Nanobody design against the methyltransferase RsmD

The target is 16S rRNA (guanine(966)-N(2))-methyltransferase RsmD from Eubacteriales.

Target sequence: MLRVIGGTARGVPLKSPDPKNTRPTMDRTKESLFNILMPYISDARVLDLFSGSGSLGIESLSRGAKEAVFVDNSKHCRNIIIENLKKTKLEDHSTVIVLDVFKAIKLLSKRNAKFDIIFMDPPYNMNFVAKTIQNIVEFDIIAEEGIIACEHHVNEQPPDSVGCLRKVRTKDYGETIYSFYVRQS

Starting nanobody, numbered sequentially along the chain: EVQLQASGGGFVQPGGSLRLSCAASGYTLSDYGMGWFRQAPGKEREFVSAISRRGGGRTYYADSVKGRFTISRDNSKNTVYLQMNSLRAEDTATYYCAPAKYSFLFPDVDSYDYWGQGTQVTVSS

Folding the sequences together gives this model.
């Protein structure tokens, strides 16, 4: 079942907002993803968009991230994220925002927030991948050395670039793919 | 033309220390993230450490060297350093420095370019 894989909260089970969902982020997928991100986790400021259970933001905090902001438009998901944060004892490093992601990006920009790691898992087949990345660029909430880790369905074709960001890596986990966007030097 | 020169290698006993330097000519290092990689005989080049552009930026380390090695930069001298403490036999390798292609410092060889000559580090009793 869904659980924290590494760090201070390793092994803590996490509640999922859709118990019928047979495959939230699997242990292997999370482990692989965090091997890529490992150089940047410590002291990182993390944004978890379309957060759901908060699994990725919580995993980041467990592995030493400085803070995490969780965004989901569902009050049900917010309650689950809060429950998971309490279970992992990571609530003191967390902010949970119940808001449409695009409105949240604007809000975070107004607060001059910059994030080192941005996770996003937008709804399948809604053309949200490109739109979300474009909003992140337009409202300038990604840090200079930041990375976007975008989960999407195998049938989706995220753009090779969005503004100043380039898709530089993909990882294929079967029906889901992670695409990674960064600035070029 | 970018030219990078790694230096400061040598022979050292286990538990000893060395400081490597990476200097560039015709090239402003402060515009780039910089990485250190190493290659032991018969092995592939592996990530050691990276530092973001600008002085005092973010630093990253492979698990095998974390706590023992420190990367730093001095932009006034156009130089990046790798301080290696508590050296072990498995640290024996040729060490290379290279600028990053991307603002995010991936730990893989393909994310770095303009490789210069390496400097040999040998740790043996």
């Amino acid at each position: 079942m869904l659980r924290v894989i590494g760090g201070t909260a390793r092994g803590v089970p996490l509640k999922s907002p859709d118990p019928k969902n047979t495959r939230p982020t699997m242990d292997r997928t999370k482990e692989s993803l965090f091997n890529i991100l490992m150089p940047y986790i410590s002291d990182a400021r993390v944004l978890d968009l379309f957060s759901g259970s908060g699994s990725l933001g919580i995993e980041s905090l467990s592995r030493g991230a400085k803070e995490a902001v969780f965004v989901d438009n569902s009050k049900h998901c917010r309650n689950i994220i809060i429950e998971n944060l309490k279970k992992t004892k990571l609530e003191d490093h967390s902010t949970v925002i119940v808001l449409d992601v695009f409105k949240a990006i604007k809000l975070l920009s107004k607060r001059n927030a910059k994030f080192d790691i941005i996770f996003m898992d937008p709804p399948y087949n809604m053309n949200f991948v490109a739109k979300t990345i474009q909003n992140i660029v337009e409202f300038d909430i990604i840090a200079e050395e930041g990375i976007i880790a975008c989960e999407h369905h195998v049938n989706e074709q995220p753009p090779d670039s969005v503004g100043c960001l380039r898709k530089v890596r993909t990882k294929d986990y079967g029906e889901t793919i992670y695409s990674f966007y960064v600035r070029q030097s | 033309e970018v030219q990078l020169q790694a230096s400061g290698g040598g022979f050292v006993q286990p538990g000893g220390s060395l400081r490597l330097s990476c200097a560039a000519s015709g090239y402003t290092l402060s515009d780039y993230g910089m990485g250190w990689f190493r290659q032991a005989p018969g092995k592939e080049r592996e990530f050691v450490s990276a530092i973001s552009r600008r002085g005092g930026g973010r630093t990253y380390y492979a698990d095998s060297v974390k706590g023992r090695f420190t990367i730093s930069r001095d932009n006034s001298k156009n130089t990046v350093y790798l301080q290696m403490n508590s050296l072990r036999a498995e640290d024996t390798a040729t060490y290379y420095c290279a600028p990053a292609k991307y603002s995010f410092l991936f730990p893989d060889v393909d994310s770095y370019d303009y490789w210069g000559q390496g400097t040999q580090v040998t740790v043996s009793s």

All structures and binding outcomes here are computed predictions, not measurements.

1. Q: The starting nanobody has no reliable placement on the target, so the contacts of its CDR3 residue F104 are unknown. What does F104V do?
A: The candidate is more likely to bind, by the model, and becomes the reference for subsequent changes. V104 rests against target Y40, E145, I147 and V182. A compact side chain probably suits this largely hydrophobic patch better than a ring.

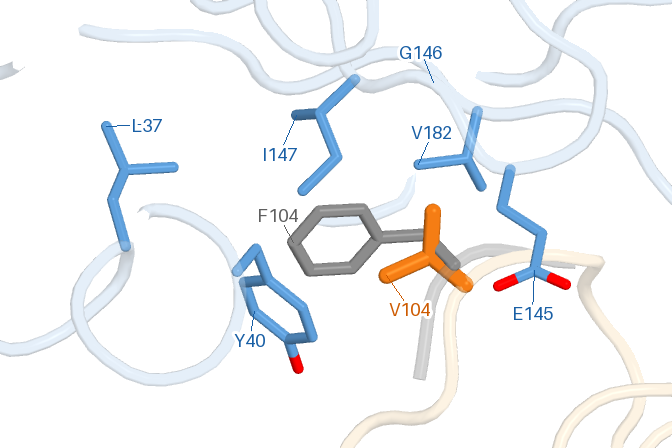
F104V, with the old side chain gray, the new one orange, and target residues, including Y40, E145, I147 and V182, blue. Throughout, dashed lines are the polar contacts of just the one model drawn; only those that persist from model to model count as bonds in the text.

2. Q: In CDR2, R58 hydrogen-bonds to the backbone of target S42. In CDR3, A100 grazes target S185, while Y102 lies against target V168, V182 and Q184 and bonds through its backbone to S185. How do R58Y, A100H and Y102D fare together?
A: They come out far behind in the prediction and are dropped. No dependable pose remains. Placing aspartate's charge beside two valines may be costly, but that change is not isolated.

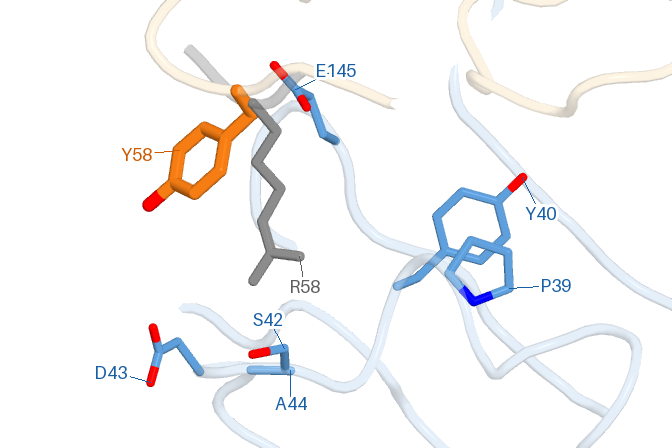
R58Y overlaid on the reference pose, near target P39, Y40 and S42.

3. Q: A100 only brushes target S185. What about A100S alone?
A: It is predicted to be very harmful, so alanine stays. The nanobody no longer docks convincingly, which so marginal a contact does not explain.

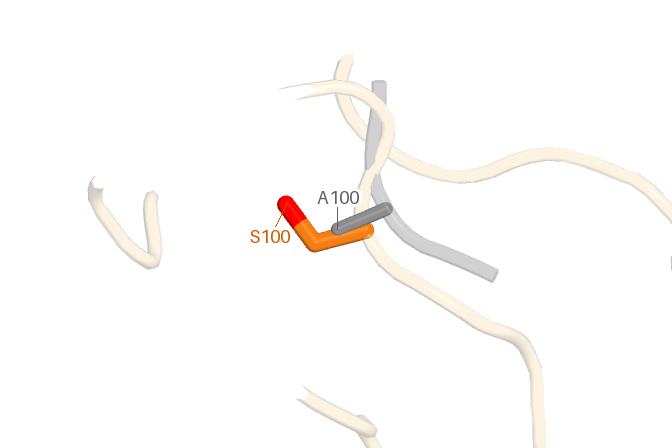
A100S, with no target residue close enough to draw.

4. Q: The backbone of L105 in CDR3 hydrogen-bonds to target Y40. What follows from L105P?
A: This candidate is expected to be a weaker binder and is set aside. Its placement is uncertain. Proline restricts the backbone, perhaps in a way this version of the loop accommodates poorly.

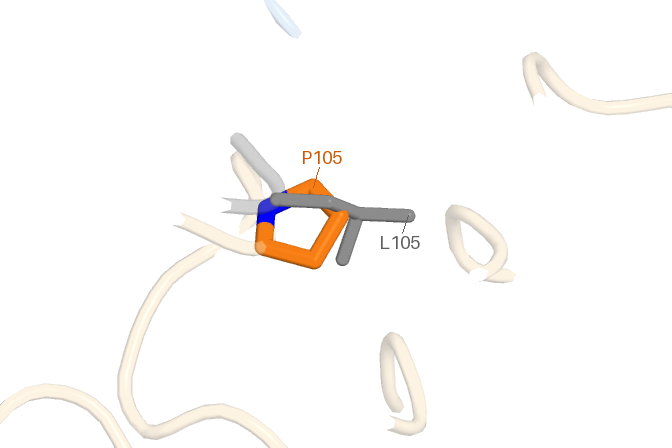
L105P, with no target residue within drawing range.

5. Q: R53 in CDR2 and D108 in CDR3 form salt bridges with target E144 and R169, respectively, and R58 bonds to the backbone of target S42. What happens with R53Q, R58I and D108E?
A: Binding becomes much less likely, by the model, and the reference stands. No clear pose emerges. Removing two arginines plausibly costs polar anchors, though the longer acid at 108 could also contribute.

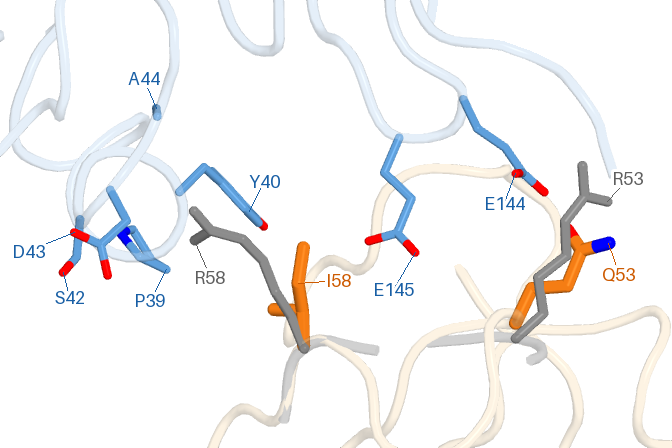
R58I and R53Q overlaid on the reference pose, near target Y40, S42, E144 and E145.

6. Q: A100 skims target S185, and S103 bonds to the backbones of target E144 and R183 while touching E145. F106 contacts target V168, R169 and V182, and D108 pairs with target R169. How does a candidate with A100S, S103A, F106L and D108L compare?
A: It comes out ahead in the prediction and becomes the reference. S100 still skims target S185. A103 touches target E144, keeps the backbone bond to R183 and adds one to S185. L106 meets target V168, and L108 lies along target R169. Elsewhere, Y102 gains target R166, while Y32 loses its packing against target S185 and R54 its salt bridge to target E144. Compact nonpolar side chains may seat the loop better, but no single change can be credited. A100S, very unfavorable alone, is tolerated in this company.

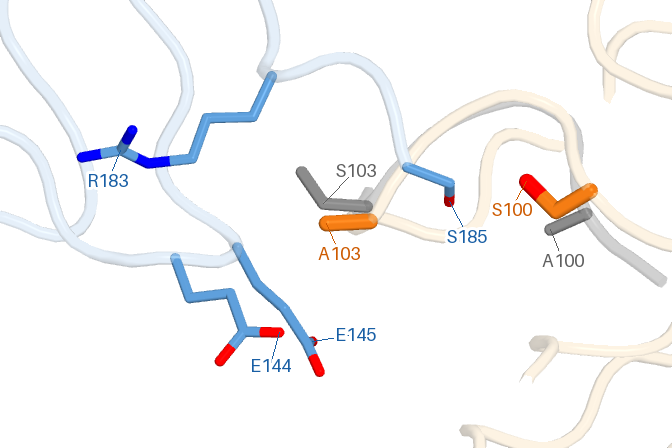
S103A and A100S beside target E144, E145, R183 and S185.

7. Q: L105 still bonds through its backbone to target Y40. What does L105P do in this reference?
A: Here it is predicted to be helpful and is carried forward. P105 keeps that bond, and binder S52 gains a hydrogen bond to target E145. The contrast with candidate 4 suggests that proline's stiffness pays only when the surrounding loop favors a compatible shape.

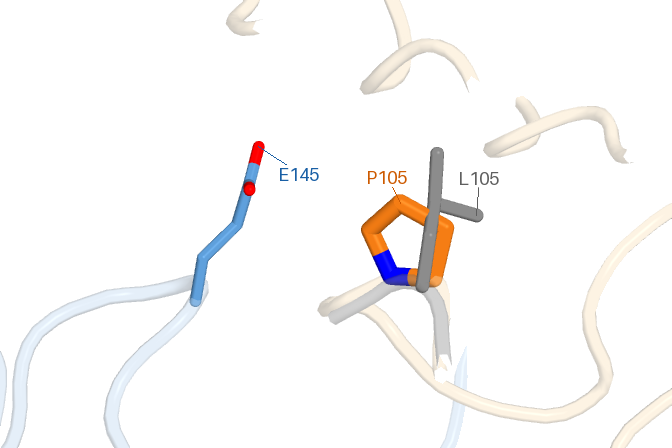
L105P with target E145.

8. Q: V104 nestles against target Y40, E145 and V182. What is the effect of V104I?
A: The candidate falls behind in the prediction, so valine stays. I104 keeps those contacts and also reaches target I147. The extra carbon may crowd a site that valine already fills.

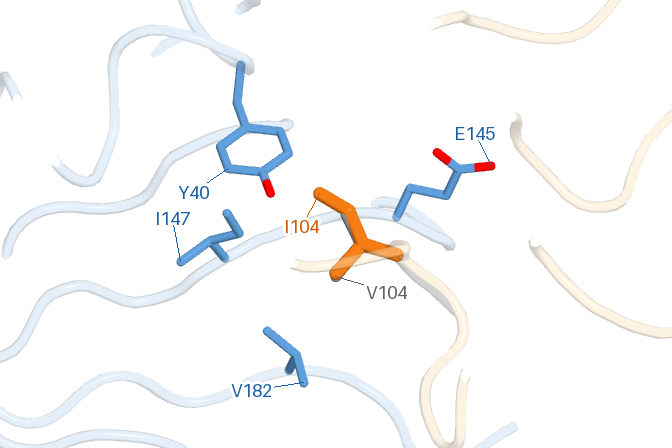
V104I among target Y40, E145, I147 and V182.

9. Q: Y32 in CDR1 grazes target S185, and R58 bonds to the backbone of target S42. Y102 covers target R166, V168 and V182 through Q184, with a backbone bond to S185, and V104 meets target Y40, E145 and V182. What comes of Y32F, R58H, Y102I and V104I?
A: A much weaker binder is expected, and none of the changes is kept. The model finds no convincing arrangement. V104I is already unfavorable alone, and losing tyrosine's broad ring or arginine's reach may add to the cost.

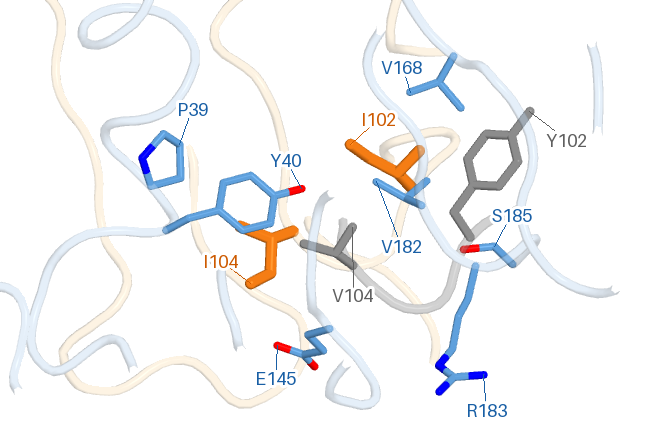
Y102I and V104I near target Y40, E145, V168, V182 and R183.

10. Q: L29 and G33 in CDR1 and D113 in CDR3 make no consistent contact with the target. How do L29I, G33P and D113A perform?
A: Together they make binding more likely, by the model, giving a new reference. P33 just reaches target S185, I29 and A113 still lack steady contacts, and binder K101 loses one backbone hydrogen bond to target S185. The contacts do not explain the gain, though altered loop shape or stiffness might.

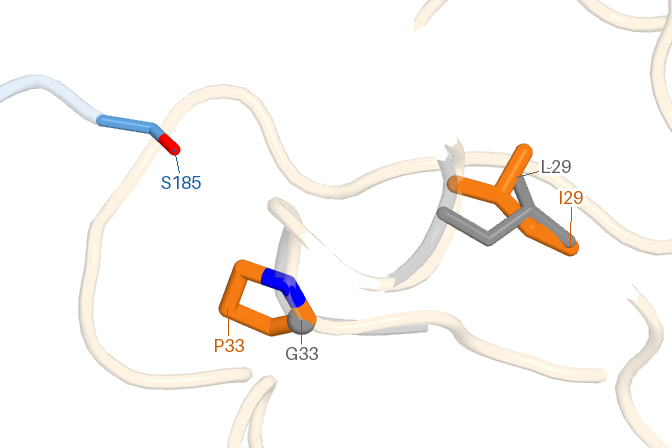
G33P and L29I with target S185.

11. Q: Y32 brushes target S185, A103 touches target E144 and pairs backbones with R183, and L106 rests on target V168. What do Y32G, A103N and L106I bring?
A: The set is predicted to be very harmful and is discarded. G32 loses its contact, N103 keeps the backbone pairing while leaning on target R183 and bonding to S185, and I106 adds target V182. Binder S52 and framework Y60 both lose hydrogen bonds to target E145, so the new contacts may come at the expense of that neighboring anchor.

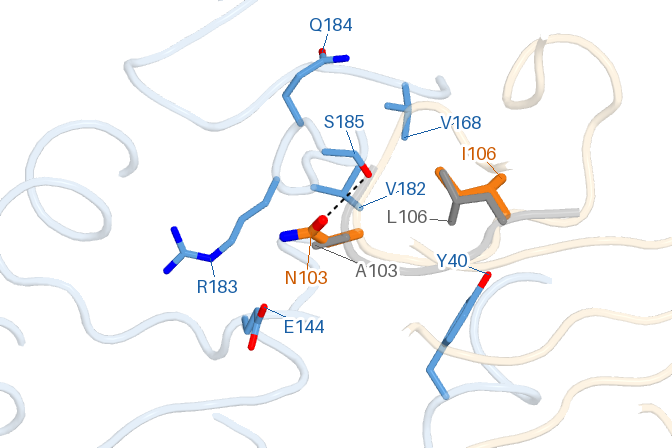
A103N and L106I near target E144, V168, V182, R183 and S185.

12. Q: S100 skims target S185, V104 meets target Y40, E145 and V182, and L106 and L108 touch target V168 and R169, respectively. What if S100A, V104F, L106F and L108D restore the starting residues?
A: The candidate lands far behind in the prediction, and the reference holds. A100 still skims target S185, F104 touches target Y40, F106 touches target V168 and R169, and both rings reach target I147 and V182. D108 regains its salt bridge, and binder F47, R53 and R58 add contacts. However, S52, Y102 and A103 lose their contacts with target E145, R166 and E144, respectively. Two rings sharing one patch may shift the loop.

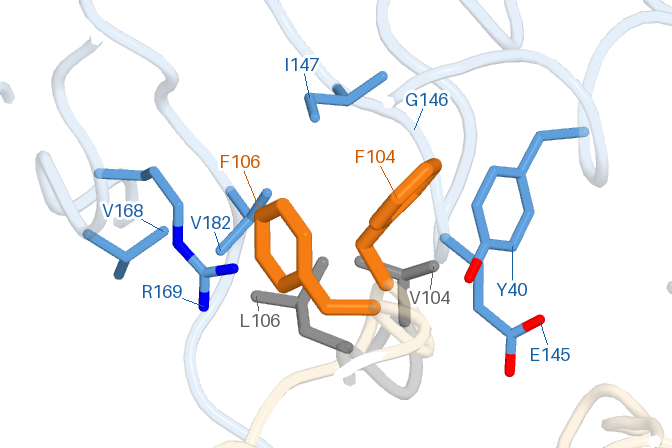
V104F and L106F among target Y40, I147, V168, R169 and V182.

13. Q: R53 pairs with target E144, and R58 bonds to the backbone of target P39 and leans on Y40. Y102 spans target R166, V168, V182 and R183, and the P105 backbone bonds to target Y40. Where do R53M, R58I, Y102L and P105L lead?
A: They give a candidate far less likely to bind, by the model, and are not retained. It lacks a trustworthy pose. Lost charge, aromatic surface and loop rigidity could each contribute.

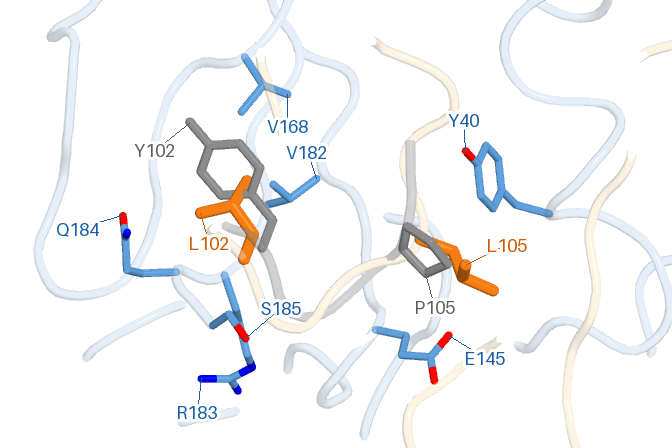
Y102L and P105L overlaid on the reference pose, near target Y40, V168, V182 and R183.

14. Q: L106 contacts target V168. What does L106F do by itself?
A: It is expected to give a much weaker binder, so leucine stays. F106 reaches target I36, V168, R169, F180 and V182, and the S100 backbone gains a bond to target S185. These added contacts do not account for the loss, but the ring may wedge in at a cost to the overall fit.

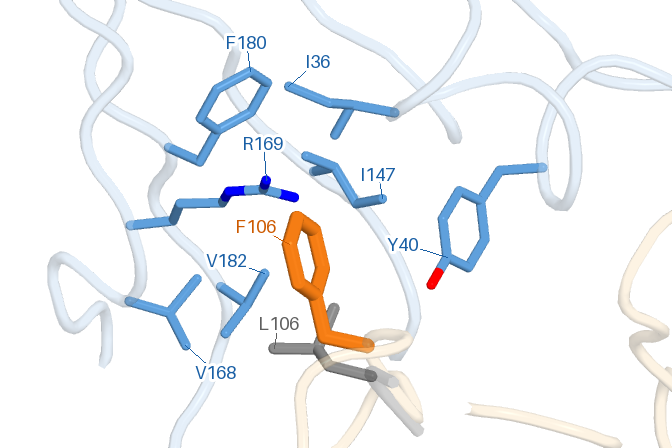
L106F among target I36, V168, R169, F180 and V182.

15. Q: R53 lies against target E144 and forms a salt bridge with it. How does R53I compare?
A: It is predicted to be harmful, and arginine is kept. I53 makes only glancing contact with target E144 and E145, probably because a short, uncharged side chain cannot replace the ion pair.

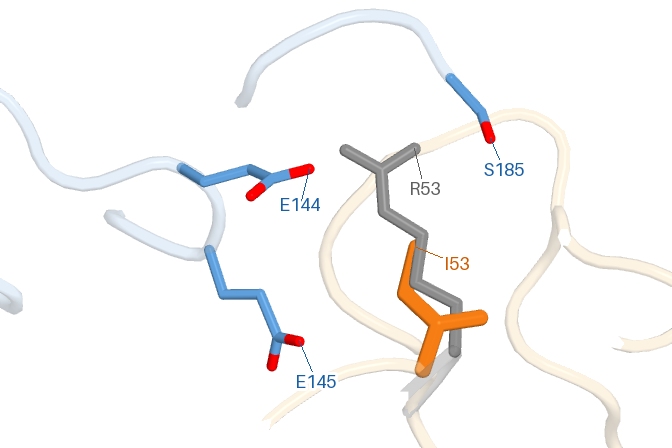
R53I near target E144, E145 and S185.

The best design is candidate 10, far ahead of the start in the prediction and with a confidently modelled interface. It carries L29I, G33P, A100S, S103A, F104V, L105P, F106L, D108L and D113A.

Final sequence: EVQLQASGGGFVQPGGSLRLSCAASGYTISDYPMGWFRQAPGKEREFVSAISRRGGGRTYYADSVKGRFTISRDNSKNTVYLQMNSLRAEDTATYYCAPSKYAVPLPLVDSYAYWGQGTQVTVSS

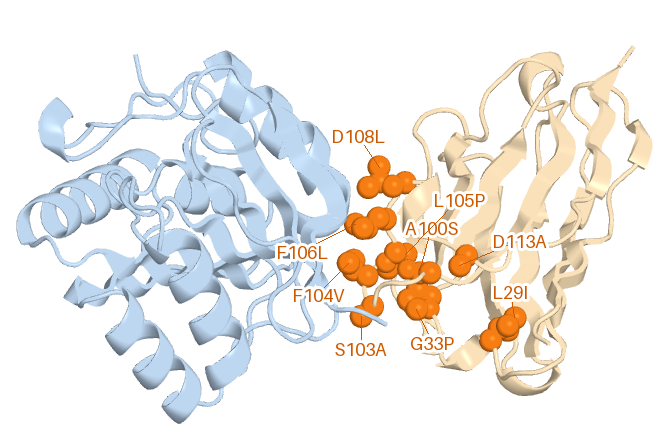
The final complex, with the target pale blue, the binder pale orange and side chains that differ from the start as orange spheres.

The predictions favor a CDR3 that lays modest nonpolar side chains across the target: V104 on target Y40, E145 and V182, L106 on target V168, and L108 along target R169. Binder K101 and A103 pair backbones with target S185 and R183, and aromatic Y102 spans target R166, V168, V182 and R183. Proline is favored at 105, but only in the revised loop. The preferences at 102, 103 and 108 are less certain, since those positions change only in groups.

Beside this patch, the predictions favor polar partners for the target's acids: R53 and R54 form salt bridges with target E144, and S52 and Y60 hydrogen-bond to target E145. Binder R58 reaches target P39 and Y40. The model disfavors replacing R53 with a nonpolar residue, and it disfavors enlarging V104 or L106 even when the larger side chain touches more of the target.